The target is a DUF2470 domain-containing protein from Prochlorococcaceae.

Target sequence: MSADPLTAAVSERICKHMNDDHADAVLSYARHYGGIQQADQARMLAIHPDAMELEVDGATIRVPFDHTLGDSEDAHRTLVAMLRALPGPA

Starting binder: MKIKKKIEKKLKKLISYLNLIALALSFIYLQLQAYGNNGPKIKIYKKIIKKIKKIKKKLKKKLKKVKQ

Structure prediction before any mutation:
């Protein structure tokens, strides 16, 4: 397996995958990390080494990571870790 | 009704677990696909991910009915 540097092309592939197949996860990131608890849908616009950009109800929000992403595998691990870290349902 | 809220909480918890599992498996699937390894094993990951999506869809329908 190879880890790609986090280029614009890699960002686009991750965002497409997240939006096409994991919209629930993107919404959870927007609600918890973005603080928009009433959000009904969200899209991932970009993933950068320092943060991801989400679109929620027409507005763009920035969700910083707790470290600088080194490559695509680090982006994957971080997205999984952030989903795992969410509090249980209330 | 208290039972309605308990069912809602259980459904949300199951959906959140399935979201996590599906995401983790999907990244493994994408990495294997990009590396060109294990074509038959990639089909197994794809089948598991598809089954998780189907179960999740059923749970979301039940959650929507409980919340009405």
């Amino acid at each position: 397996m190879s880890a790609d540097p986090l280029t614009a092309a890699v960002s686009e592939r991750i965002c497409k995958h997240m939006n096409d197949d994991h919209a629930d996860a993107v919404l959870s990131y927007a609600r918890h990390y973005g603080g928009i608890q009433q959000a009904d849908q969200a899209r991932m616009l970009a993933i950068h080494p320092d943060a991801m950009e989400l679109e929620v109800d027409g507005a763009t929000i920035r969700v910083p990571f707790d470290h600088t992403l080194g490559d695509s595998e680090d982006a994957h691990r971080t997205l999984v870790a952030m989903l795992r870290a969410l509090p249980g349902p209330a | 009704m208290k039972i309605k809220k308990k069912i809602e909480k259980k459904l949300k918890k199951l959906i959140s677990y399935l979201n996590l599992i599906a995401l983790a498996l999907s990244f493994i699937y994408l990495q294997l696909q990009a590396y060109g390894n294990n074509g038959p094993k990639i089909k197994i990951y794809k089948k598991i991910i598809k089954k998780i999506k189907k179960i999740k869809k059923k749970l979301k329908k039940k959650l929507k009915k409980v919340k009405q």

All structures and binding outcomes here come from computational prediction, not from measurement.

## Trial 1: position 19

The binder swap p.Asn19Arg is predicted to be beneficial. In the first helix, Asn19 only grazes target Asp24 and Leu83. Arg19 packs against both, adds target Ala25 and hydrogen-bonds to target Ser28. Its long, polar-tipped side chain probably spans a gap that asparagine cannot. This design becomes the baseline.

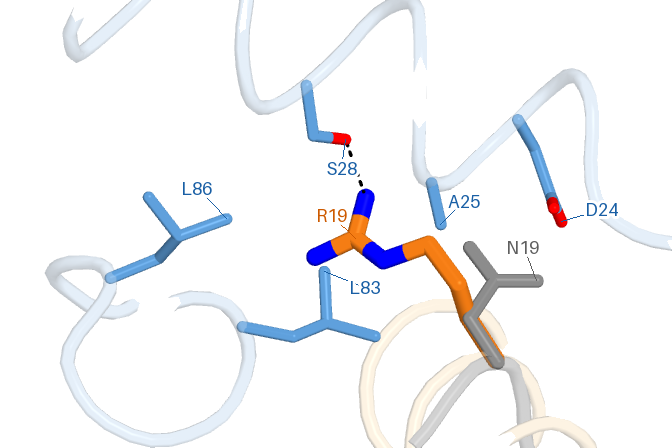
The p.Asn19Arg swap near target Asp24, Ala25, Ser28 and Leu83, with the old side chain gray, the new one orange and target residues blue. Each close-up shows one of several predicted models, with close polar atoms joined by dashes; the discussion ignores those that don't recur across predictions.

## Trial 2: positions 23, 26 and 27

Together, p.Leu23Glu, p.Ser26Asn and p.Phe27Leu are predicted to be strongly deleterious. The variant has no reliable placement on the target. In the baseline, Leu23 and Phe27 cover a largely hydrophobic patch including target Met18 and Val80, while Ser26 hydrogen-bonds to target His17 and His22. Burying a charge there is plausibly costly, but no swap is tested separately.

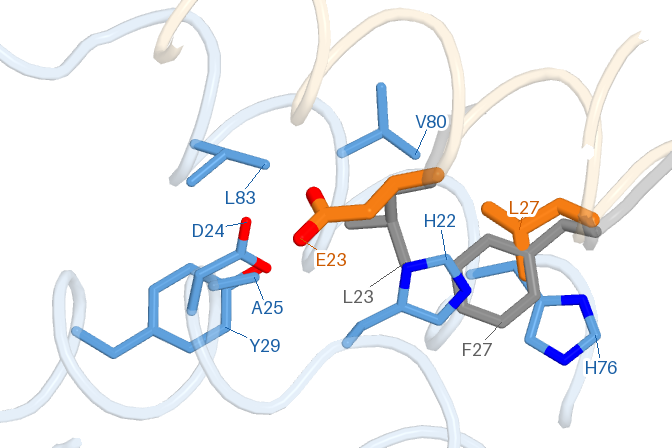
The p.Leu23Glu and p.Phe27Leu swaps, overlaid on the baseline pose near target His22, His76, Val80 and Leu83.

## Trial 3: position 27

On its own, p.Phe27Val is predicted to be strongly deleterious. The binder's Phe27 ring rests against target His17, Met18, His76, Leu79 and Val80, whereas the valine variant cannot be positioned with confidence. Valine is also hydrophobic, so the site appears to need the ring's size and shape.

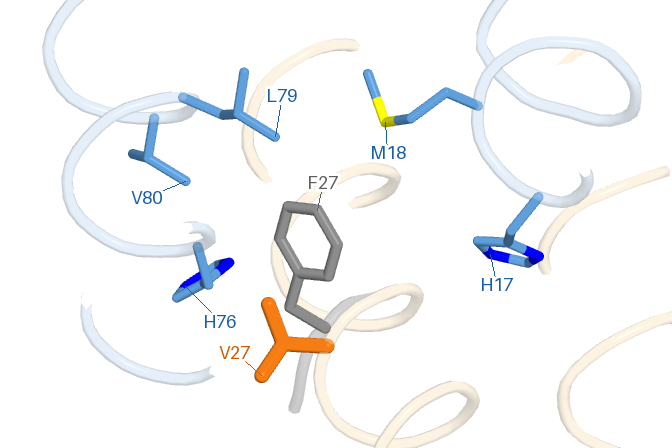
The p.Phe27Val swap beside target His17, Met18, His76, Leu79 and Val80.

## Trial 4: positions 12, 26 and 30

For p.Lys12Ala, p.Ser26Ala and p.Leu30Pro combined, the prediction is strongly deleterious. Ala12 packs more closely on target Pro89, but Ala26 cannot form serine's hydrogen bonds to target His17 and His22, and Pro30 gives up leucine's packing on His17. Binder Ala24 and Phe27 also lose target Val80. Proline may distort the helix, though its share of the effect is unknown.

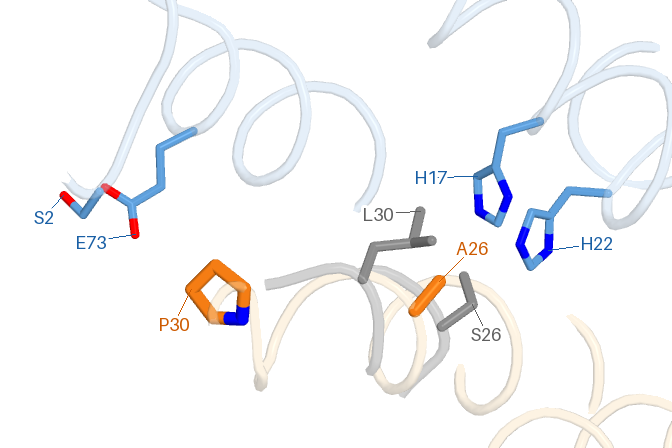
The p.Ser26Ala and p.Leu30Pro swaps with target Ser2, His17, His22 and Glu73.

## Trial 5: positions 5, 19 and 35

The set p.Lys5Glu, p.Arg19Thr and p.Tyr35Asn is predicted to be strongly deleterious. Binder position 5 has no lasting contact either way. Thr19 only brushes target Asp24 and Leu83 and drops the bond to Ser28, while Asn35 loses tyrosine's hydrogen bond to the target's Ser2 backbone. Given trial 1, the shorter side chain at 19 is a likely contributor.

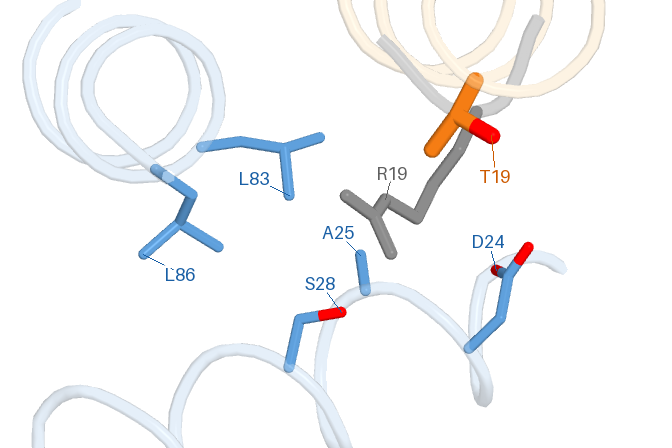
The p.Arg19Thr swap near target Asp24, Ala25, Ser28 and Leu83.

## Trial 6: positions 27 and 56

Pairing p.Phe27Asn with p.Lys56Arg is predicted to be strongly deleterious, and no dependable pose emerges. Arginine could in principle preserve the salt bridge from Lys56, in the binder's second helix, to target Asp24. The likelier problem is a small polar side chain replacing the ring at 27.

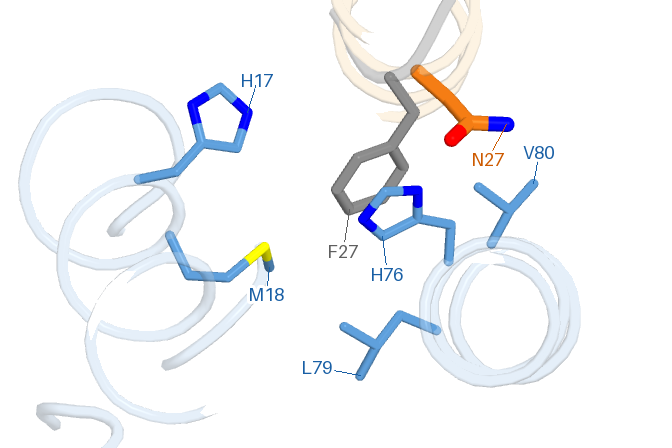
The p.Phe27Asn swap, overlaid on the baseline pose near target Met18, His76, Leu79 and Val80.

## Trial 7: position 19

The single swap p.Arg19Trp is predicted to be strongly deleterious. Arginine's fit along target Asp24, Ala25, Ser28 and Leu83 gives way to an uncertain binding position. Bulk alone seems insufficient: a rigid indole offers neither arginine's flexibility nor its positive charge.

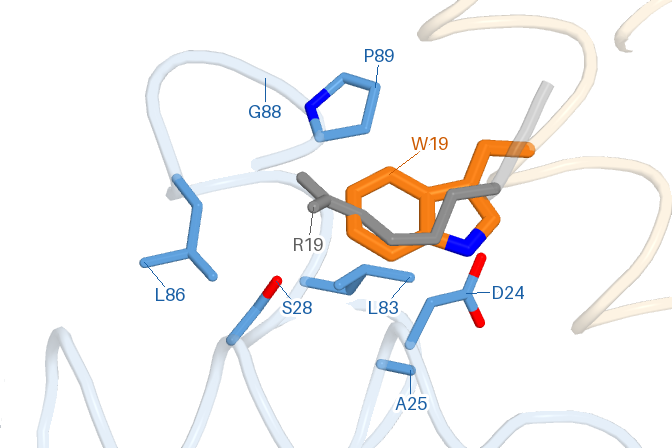
The p.Arg19Trp swap near target Asp24, Ser28, Leu83 and Leu86.

## Trial 8: positions 13, 30 and 35

In combination, p.Lys13Arg, p.Leu30Ile and p.Tyr35Asn are predicted to be beneficial. Binder Arg13 and Ile30 keep their predecessors' packing on target Pro89 and His17, respectively. Asn35 trades tyrosine's hold on target Ser2 for a faint touch on Met1. These contacts do not explain the gain. All three swaps enter the baseline.

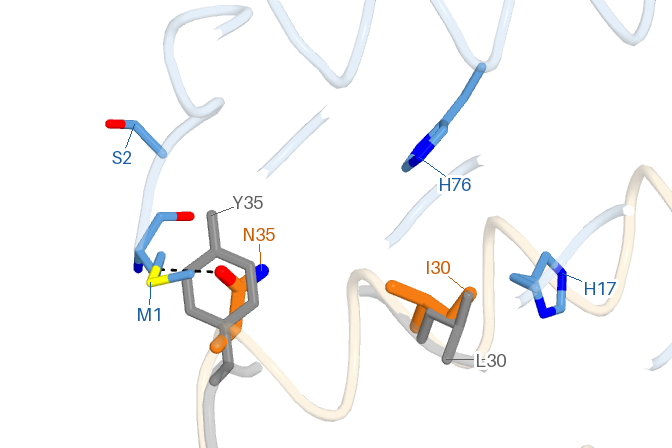
The p.Leu30Ile and p.Tyr35Asn swaps with target Met1, Ser2, His17 and His76.

## Trial 9: positions 23 and 27

The pair p.Leu23Val and p.Phe27Leu is predicted to be deleterious. Val23 retains target Met18, His22 and Leu83 but loses Val80. Leu27 keeps target His76 and Leu79 and adds a backbone hydrogen bond with His76, yet loses His17 and Val80. The smaller side chains probably leave the patch underfilled, despite new contacts from binder Gln31 to target Ser72 and His76.

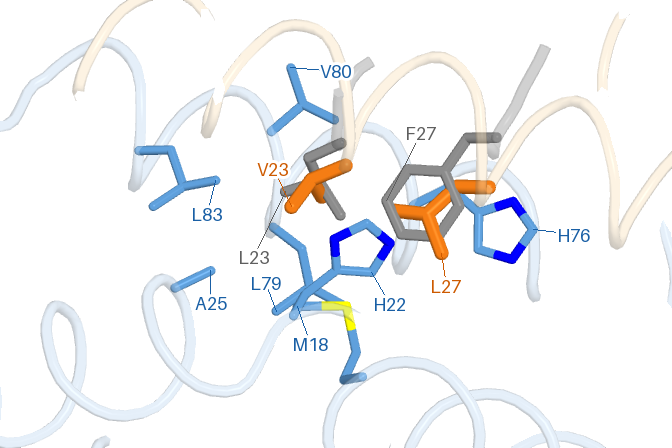
The p.Leu23Val and p.Phe27Leu swaps against target Met18, His22, His76, Val80 and Leu83.

## Trial 10: positions 31 and 33

The prediction for p.Gln31Glu with p.Gln33Lys is beneficial. Binder Gln31 hydrogen-bonds to target Glu73; Glu31 instead bonds to and packs on target His76, while staying close to Glu73's like charge. Position 33 makes no persistent contact. Elsewhere, binder Phe27 gains packing on target Met18, and Asn35 bonds to the target's Ser2 backbone. These gains may outweigh the repulsion. Both swaps join the baseline.

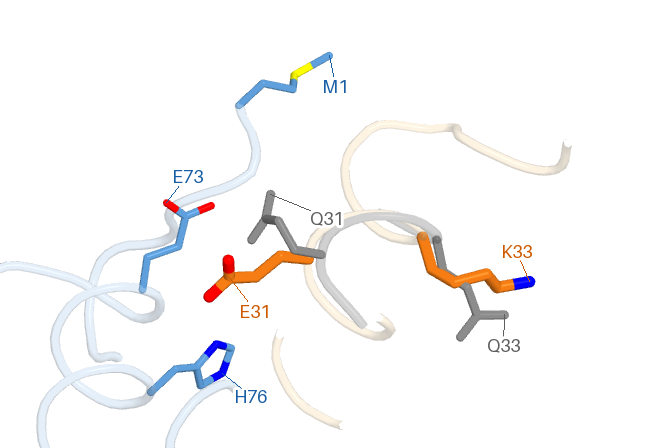
The p.Gln31Glu and p.Gln33Lys swaps with target Met1, Glu73 and His76.

## Trial 11: positions 9 and 34

Introducing p.Lys9Arg and p.Ala34Glu is predicted to be neutral. Arg9 keeps lysine's packing on target Ala90 and adds a hydrogen bond to its backbone. Where Ala34 skims target Ser2, Glu34 forms a salt bridge with target Arg13 but approaches the negative Asp4. Binder Asn35 loses target Ser2, so gains and losses may cancel. Neither swap is kept.

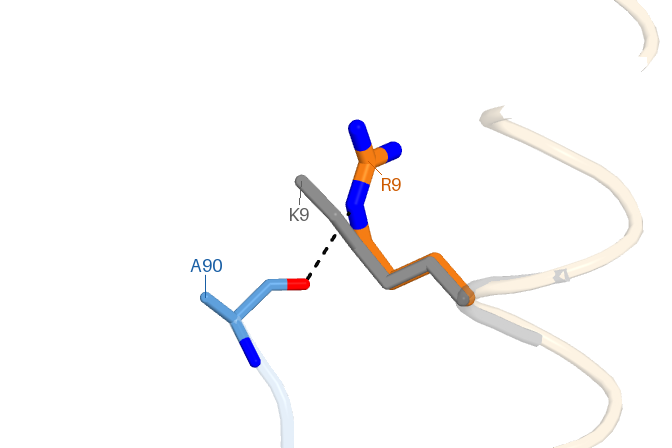
The p.Lys9Arg swap beside target Ala90.

## Trial 12: position 9

Alone, p.Lys9Arg is predicted to be neutral. The hydrogen bond to the backbone of target Ala90 appears again. That residue ends the target chain, where mobility and exposure to water may make a bond worth little. The baseline retains Lys9.

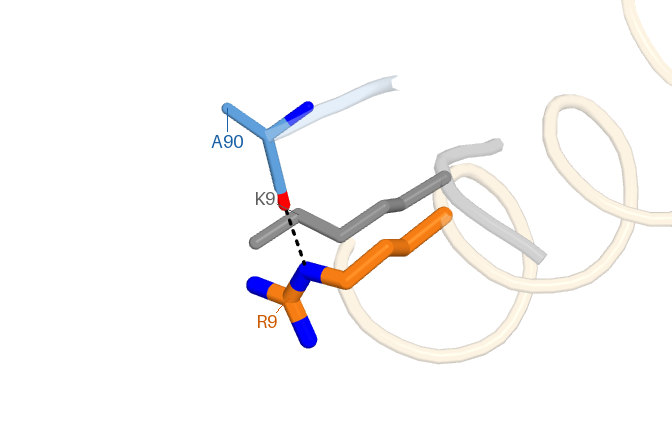
The p.Lys9Arg swap at target Ala90.

## Trial 13: positions 19 and 23

Combining p.Arg19Thr and p.Leu23Ile is predicted to be strongly deleterious, leaving the binder without a trustworthy pose. Threonine lacks arginine's reach to target Ser28, and isoleucine branches nearer the backbone than leucine, which may spoil the fit against target Met18, His22, Val80 and Leu83. Either or both could be responsible.

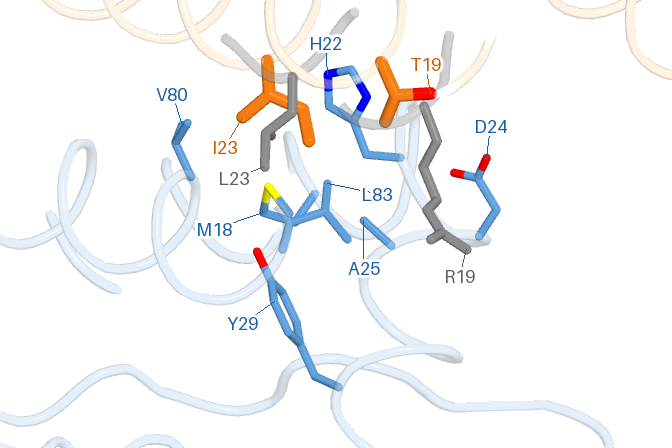
The p.Arg19Thr and p.Leu23Ile swaps near target Met18, His22, Asp24, Val80 and Leu83.

## Trial 14: positions 6 and 24

The swaps p.Lys6Ile and p.Ala24Glu are predicted to be neutral overall. Binder position 6 stays clear of the target. Glu24 preserves alanine's packing on target Val80 and adds a salt bridge to target Arg84, perhaps only repaying the cost of taking both charges partly out of water. The baseline stands.

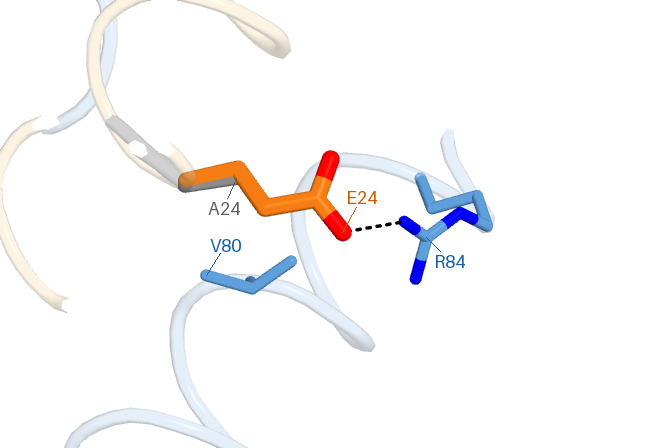
The p.Ala24Glu swap beside target Val80 and Arg84.

## Trial 15: positions 5, 24 and 62

With p.Lys5Glu, p.Ala24Glu and p.Lys62Ile, the predicted effect is neutral. Binder positions 5 and 62 do not steadily engage the target before or after. Glu24 again pairs with target Arg84, while binder Asn35 loses its bond to the target's Ser2 backbone. None is carried forward.

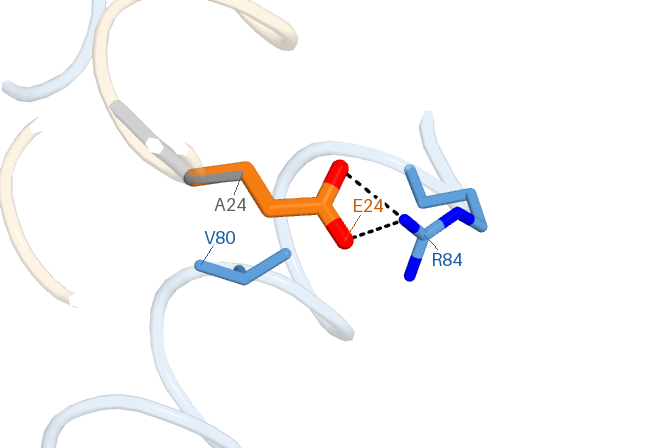
The p.Ala24Glu swap with target Val80 and Arg84.

## Trial 16: positions 3, 24 and 44

Taken together, p.Ile3Leu, p.Ala24Glu and p.Ile44Lys are predicted to be neutral. Binder positions 3 and 44 have no stable target contact. The bridge from Glu24 to target Arg84 recurs, as does the loss of Asn35's bond to the target's Ser2 backbone. The baseline is unchanged.

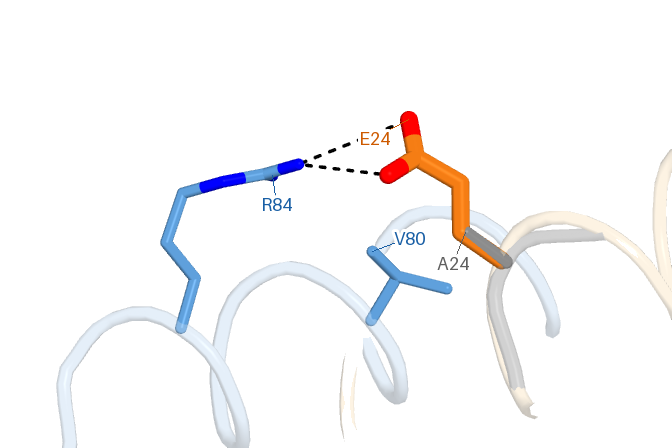
The p.Ala24Glu swap next to target Val80 and Arg84.

## Overall design

The best design comes from trial 10 and carries p.Lys13Arg, p.Asn19Arg, p.Leu30Ile, p.Gln31Glu, p.Gln33Lys and p.Tyr35Asn. It is predicted to bind far better than the starting design, with a confidently modelled interface.

Final binder: MKIKKKIEKKLKRLISYLRLIALALSFIYIELKANGNNGPKIKIYKKIIKKIKKIKKKLKKKLKKVKQ

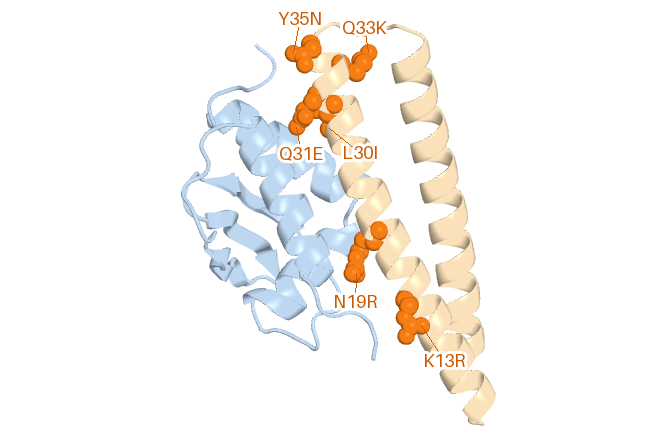
The final complex, with the target pale blue, the binder pale orange and side chains that differ from the start as orange spheres.

## What this target wants

The predictions favor a helix presenting leucine at binder position 23 and an aromatic ring at 27 to the patch around target Met18, Leu79, Val80 and Leu83. At 19 they favor arginine, long and flexible enough to lie along target Asp24 and reach Ser28.

Around this core, the favored design has binder Leu20 on target Leu83 and Arg84, the Ser26 hydroxyl bonding to target His17 and His22, hydrophobic Ile30 on target His17, and Glu31 bonding to target His76. Binder Lys53, Lys56 and Lys60 complement target Asp21 and Asp24. These supporting positions are not tested individually.

The predictions argue against smaller residues at 27 and tryptophan at 19. On evidence from combined swaps only, they also disfavor threonine at 19, replacing Leu23 or Ser26, and proline at 30. Extra polar contacts from binder positions 9, 24 and 34 bring no clear predicted gain.